User: The target is hypoxia-inducible factor-proline dioxygenase: MVACYPGNGMGYVRHVDNPHGDGRCVTCIYYLNRQWDSKVHGGILQIYPEGRPVVANIDPIFDRLLLFWSDRRNPHEVKPAYATRFAITVWYFDAKERAEAKGKHQLASAQKGASPPGTQANSPT

The starting minibinder is: QFSFEINLLKFAGGGSFLSVTITVDVDKKNRNLKVRVNNPSARVHPIEVDGKTPIIIIDIERRRKRQ

This is the structural model for those sequences.
Amino acid sequence: MVACYPGNGMGYVRHVDNPHGDGRCVTCIYYLNRQWDSKVHGGILQIYPEGRPVVANIDPIFDRLLLFWSDRRNPHEVKPAYATRFAITVWYFDAKERAEAKGKHQLASAQKGASPPGTQANSPT
Amino acid sequence: QFSFEINLLKFAGGGSFLSVTITVDVDKKNRNLKVRVNNPSARVHPIEVDGKTPIIIIDIERRRKRQ
């Protein structure tokens, strides 16, 4: 997936990629921004591992690869960006967690006694 | 525990390519991420939290910049 911040002071608020066990295990980000100067352009990724103060200030510079845990261990945010900021994000899944997430969904559907298609979304029945 | 590879192939100019393979070892039990690279152009910077490495930065260095 490709992310683009247009450089008008937009950022991304503090979040966790996988807060609820959807199977995402490792977040991988590849930065594409040439001649990035965070003092001028902003756009720093700040990571707050497990409720700690900012531990990592990651400049989104060209040819930088970033790896971190996707779950609640790594809340993070993107500070406002004042130049066009590009990144490629890829998630690597844990097969066991992904299978467990699917198992919980199947079990919940069986307990409701309803067909999975459509009933999960809007049906009161 | 599992492992995966990230493969980067970049044009290096003059009809050549830069190839970097980054192997990521995921140790969920000990909460560690470990990285191995097959090319000295990749510089690894782990950031430790409580004796773990939950954040890893890998910078792809173009060696001609040092000359």

Advisor: The structures and binding effects described here are plausible, but computed rather than measured.

User: On the binder, strand 1's F4 touches target V26 and Y92, strand 2's I22 grazes target L65, and loop residue D50 salt-bridges target R52. What would you expect from F4A, I22V and D50F?

Advisor: Expect weaker binding, so the parent sequence stays. A4 keeps only target Y92, V22 meets target L67, and F50 merely brushes target G51. Losing a ring and a charge pair could both matter, but neither is isolated.

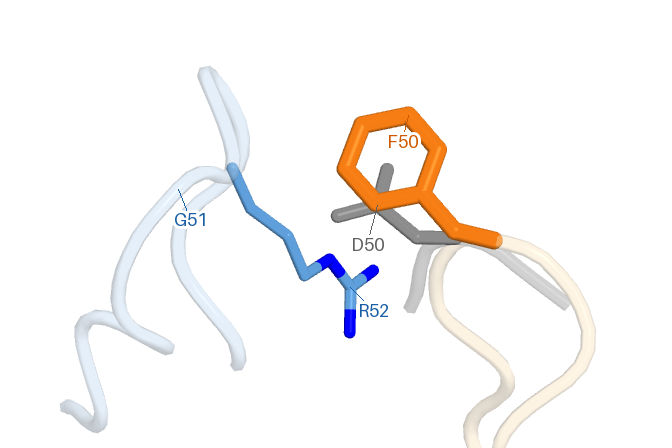
D50F near target G51 and R52, with the old side chain gray, the new one orange and target residues blue. Throughout, dashed lines are the polar contacts of just the one model drawn; some don't hold up in repeat predictions, and the text doesn't count them.

User: Binder S16, in strand 2, has no stable target contact. I claim S16G improves predicted binding. Agree or disagree?

Advisor: Disagree; it's predicted to be about equal and isn't kept. G16 makes no lasting contact either, which probably explains the indifference.

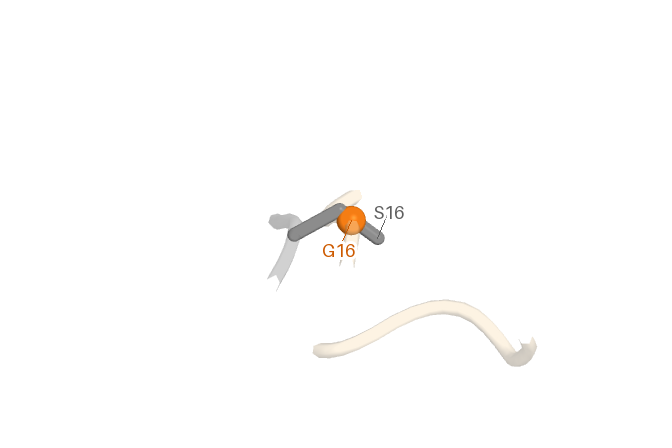
S16G, with no target residue near enough to draw.

User: Binder N32, in strand 3, skims target W69, while loop residue K65 has no steady partner. Do N32D and K65S improve binding?

Advisor: No, the prediction is roughly neutral, and both are dropped. D32 still skims target W69 and S65 stays free. Binder R62 loses its salt bridge to target D63, apparently at little cost.

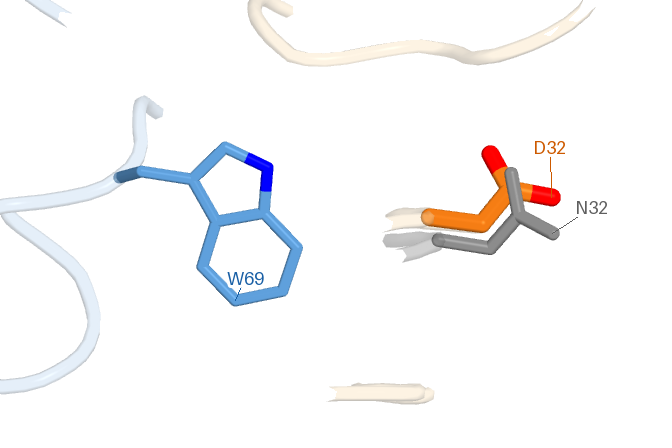
N32D beside target W69.

User: What is the net effect of pairing N32D with N38S, at a binder loop position lacking steady target contact?

Advisor: No net effect is predicted, so neither is kept. Both positions remain peripheral. Salt bridges from binder R31 to target E50 and binder R62 to target D63 disappear, suggesting they are dispensable.

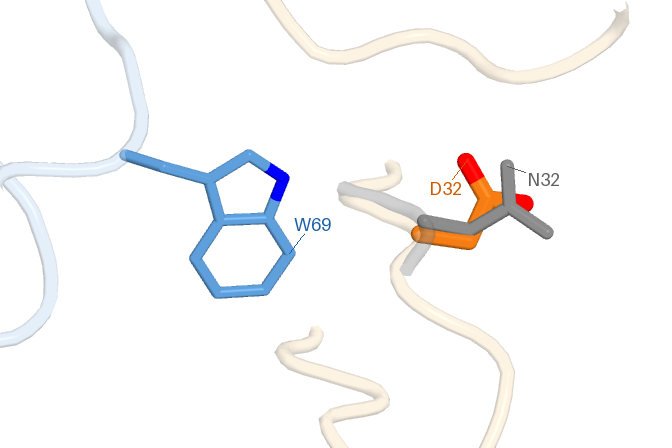
N32D with target W69.

User: Binder I56, in strand 5, shares a backbone hydrogen bond with target L67. Is I56Y likely to gain or lose affinity?

Advisor: Likely neither; predicted affinity holds, and I56 stays. Y56 keeps the bond, which needs no particular side chain. It also leans on target L67, but binder V24 loses that contact, perhaps an even trade.

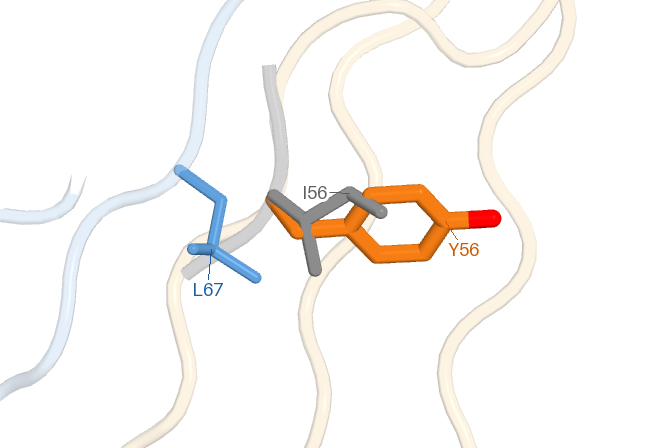
I56Y beside target L67.

User: Binder K10, in strand 1, salt-bridges target D63, and strand 3's L33 rests against target F68 and W69. Is binding preserved with K10E and L33F, plus F4A again?

Advisor: No, predicted binding is reduced, and all are discarded. A4 hardly reaches target Y92 and E10 loses its partner, though F33 adds target L67. An acid should suit target D63 poorly, and F4A recurs in a losing set, but blame can't be apportioned.

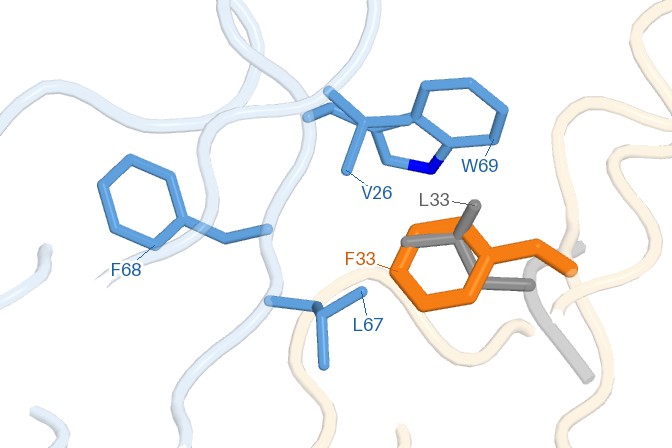
L33F among target V26, L67, F68 and W69.

User: In binder strand 5, P54 grazes target L67, F68, W69 and N74, while I58 touches target L65 and bonds to its backbone. Strand 1's A12 has no steady contact. What would you expect from A12L, P54T and I58V?

Advisor: Expect stronger binding, probably; all three enter the parent sequence. T54 forms a backbone hydrogen bond with target W69 and also bonds to target N74. V58 keeps just its backbone bond, and L12 stays free. Threonine has the backbone NH that proline lacks and suits strands, so better strand pairing is a plausible reason, though P54T isn't isolated.

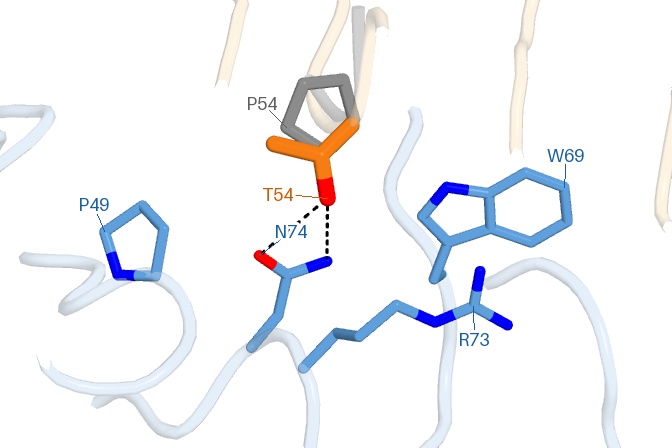
P54T with target P49, W69, R73 and N74.

User: Binder D50 still salt-bridges target R52. My claim is that D50N improves predicted binding. Do you agree?

Advisor: I disagree; it's computed to be about equal, and D50 stays. N50 hydrogen-bonds to target R52, which may compensate for the charge pair.

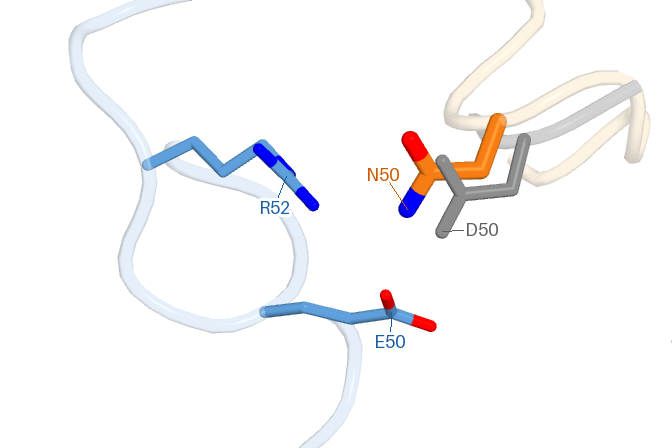
D50N near target E50 and R52.

User: Binder D59, in strand 5, pairs with target R64, as binder D50 does with target R52. Do D50A and D59K improve binding?

Advisor: No, they make modelled binding worse and are dropped. A50 loses contact, K59 puts a positive charge against target R64, and binder T54 lets go of target N74. Repulsion plausibly compounds the loss of the salt bridges.

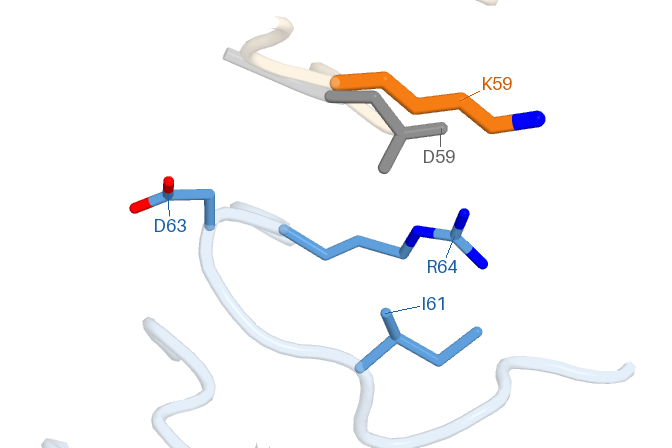
D59K near target I61, D63 and R64.

User: Binder F2, in strand 1, lies against target C25. What is the net effect of F2E?

Advisor: A net gain in predicted binding, so F2E joins the parent sequence. E2 hydrogen-bonds to target Y92, which binder V26 now touches too. A carboxylate suits a tyrosine hydroxyl, and these gains seem to outweigh the nearby negative charge of target D94.

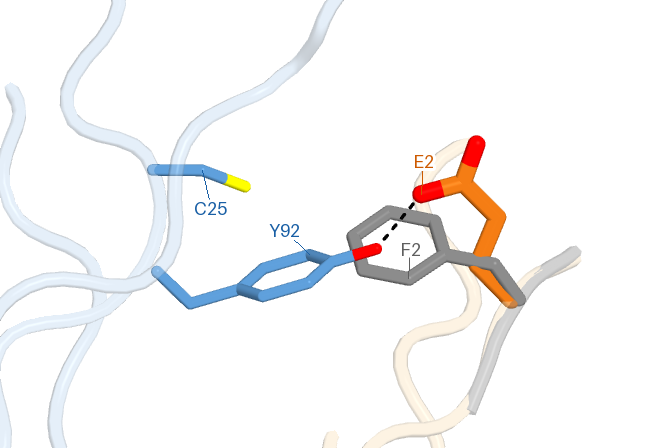
F2E with target C25 and Y92.

User: Binder L33 sits against target F68 and W69. Assess whether L33N gains or loses affinity.

Advisor: It is predicted to lose a great deal, so L33 stays. N33 retains target W69, but both it and binder I55 lose target F68. A polar amide is probably a poor cover for these aromatic rings.

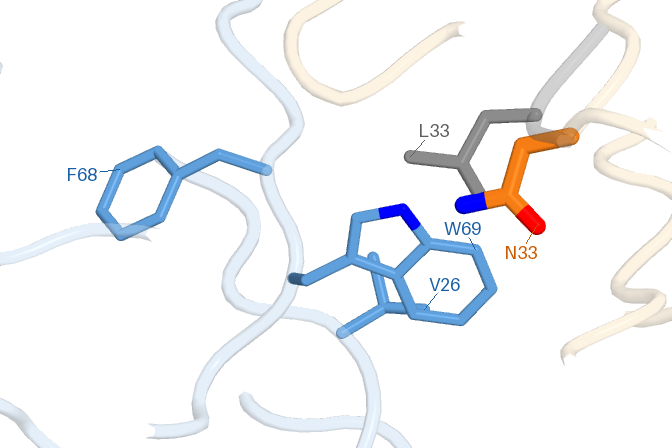
L33N near target V26, F68 and W69.

User: Binder E48, in strand 4, has no lasting target contact. Is binding preserved when E48K accompanies the peripheral N32D and N38S?

Advisor: Yes, essentially preserved in the prediction, and none is adopted. D32 and S38 stay peripheral, while K48 gains a hydrogen bond to target R52 involving the backbone. That new contact brings no evident benefit.

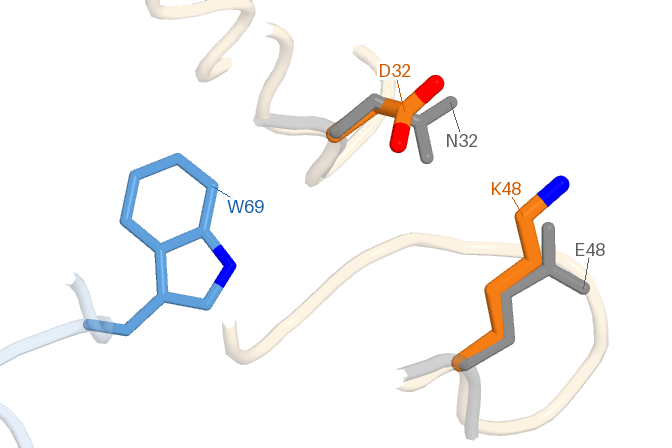
N32D and E48K, with target W69.

User: Binder V26, in strand 2, touches the target's own V26, W69 and Y92. What would you expect from V26L?

Advisor: Expect roughly unchanged binding, leaving the parent sequence as it is. L26 meets the same residues, so this hydrophobic patch seems to accept either size.

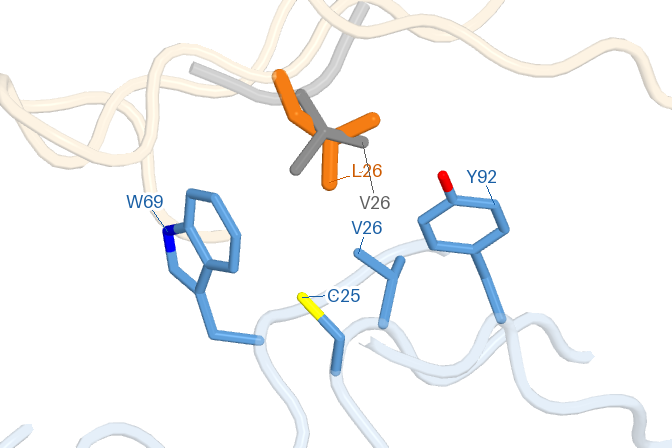
Binder V26L among target C25, V26, W69 and Y92.

User: Claim: L33E, replacing the binder leucine on target F68 and W69, improves predicted binding. Agree or disagree?

Advisor: Disagree; it's predicted to bind far worse and is rejected. E33 holds no steady contact, the binder shifts position, and its E2 loses the bond to target Y92. Burying a charge against aromatic rings is probably too costly.

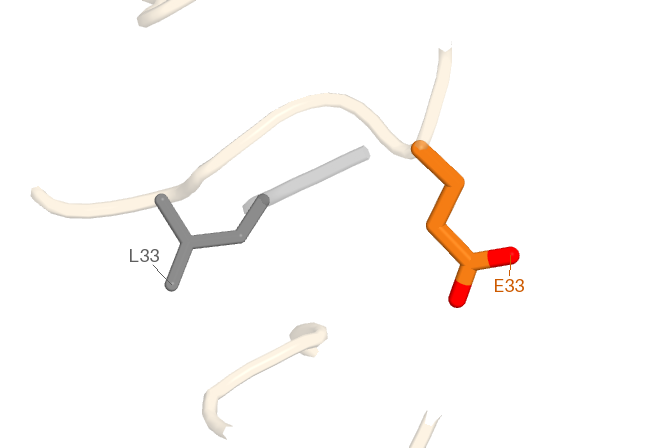
L33E, with the old binder laid onto the new pose and no target residue near enough to draw.

User: Binder V49, in strand 4, touches target P49 and R52, binder D50 pairs with that arginine, and binder V58 bonds to target L65's backbone. Do V49A, D50N and V58I improve binding?

Advisor: No, they're predicted to be roughly neutral and aren't kept. A49 and N50 only brush the target loop, while binder I58 adds contact with target L65 and L67. The gains and losses may cancel.

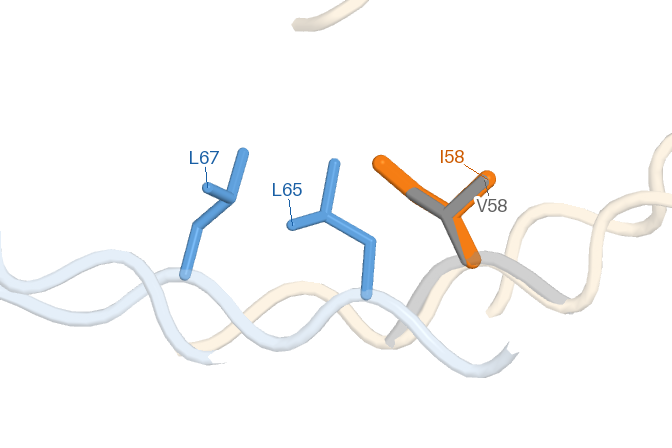
V58I beside target L65 and L67.

User: Binder I22 contacts target L65, binder L33 covers target F68 and W69, and strand 5's T53 grazes that tryptophan. What is the net effect of I22Y, L33V and T53W?

Advisor: A large net loss in predicted binding, so none is retained. Y22 keeps target L65 and W53 gains a backbone hydrogen bond to target W69, but binder V33 and I55 lose target F68. The echo of L33N suggests valine is too short, though the other substitutions may contribute.

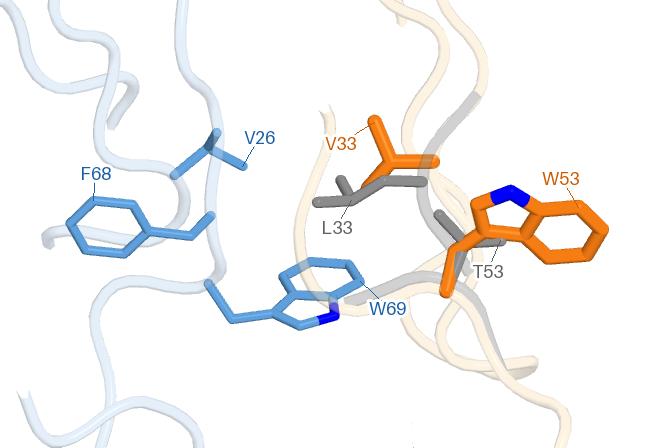
L33V and T53W with target V26, F68 and W69.

User: Binder R31, in strand 3, lies near the like-charged target R73. Is R31E likely to gain or lose affinity when combined with V26L, on the target's V26, W69 and Y92 patch?

Advisor: It is predicted to gain, and both substitutions enter the parent sequence. E31 salt-bridges target R73, while L26 keeps the same partners. Since V26L alone is neutral, turning repulsion into attraction is the likely cause.

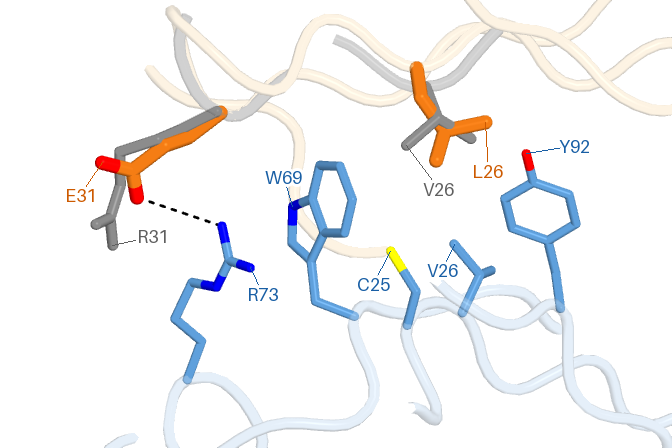
Binder V26L and R31E with target C25, V26, W69, R73 and Y92.

User: Binder D50 pairs with target R52, while the binder's own R64, in a loop, has no steady partner. Is binding preserved with D50E and R64E?

Advisor: Yes, modelled binding is essentially preserved, and neither is adopted. E50 touches target R52 without a salt bridge, and E64 stays free. That bridge again looks replaceable.

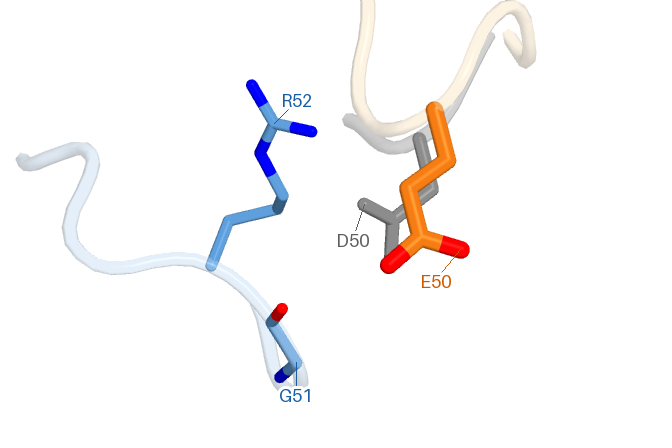
D50E near target G51 and R52.

User: In binder strand 5, T53 skims target W69, and I55 nestles against target I47 and F68. What would you expect from T53I and I55Y?

Advisor: Expect weaker binding, likely, so both are dropped. I53 gains a backbone hydrogen bond to target W69. Y55 adds target A56, but binder I47 loses that residue and binder V49 loses target V55. The bulkier tyrosine may displace strand 4, though its role isn't isolated.

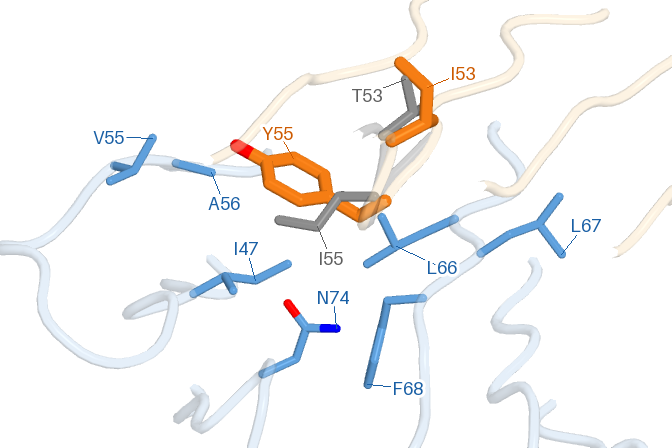
I55Y and T53I with target I47, V55, A56, L66, L67, F68 and N74.

User: Which design comes out best?

Advisor: The one carrying F2E, A12L, V26L, R31E, P54T and I58V. It is predicted to bind far better than the start, with a confidently modelled interface: QESFEINLLKFLGGGSFLSVTITVDLDKKNENLKVRVNNPSARVHPIEVDGKTTIIIVDIERRRKRQ

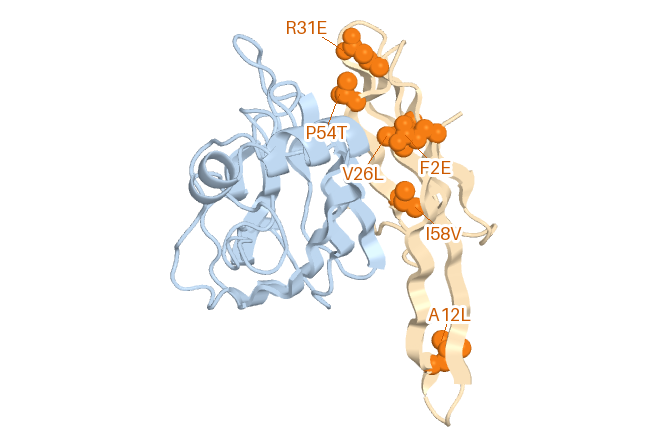
The final complex, with the target pale blue, the binder pale orange and side chains that differ from the start as orange spheres.

User: What does this target want from a binder?

Advisor: The predictions favor strand pairing, with the backbones of binder T54, I56, V58 and I60 bonding to target W69, L67, L65 and D63. Hydrophobic side chains fill in alongside. The clearest preference is for leucine at binder position 33, against target F68 and W69. Binder I55 also covers target F68, the ring of binder F4 meets target V26, C28 and Y92, and binder position 26 takes valine or leucine.

Around that core, they favor glutamate at binder position 2 for target Y92, and acids at 31 and 59 for target R73 and R64. Binder K10 and K28 complement target D63 and D94, while binder position 50 tolerates aspartate, asparagine or glutamate.

They argue most strongly against a polar or charged residue at binder position 33. With less certainty, because these substitutions come in groups, they also disfavor shrinking binder F4 or L33, enlarging I55, keeping proline at 54, and reversing the charge of K10 or D59.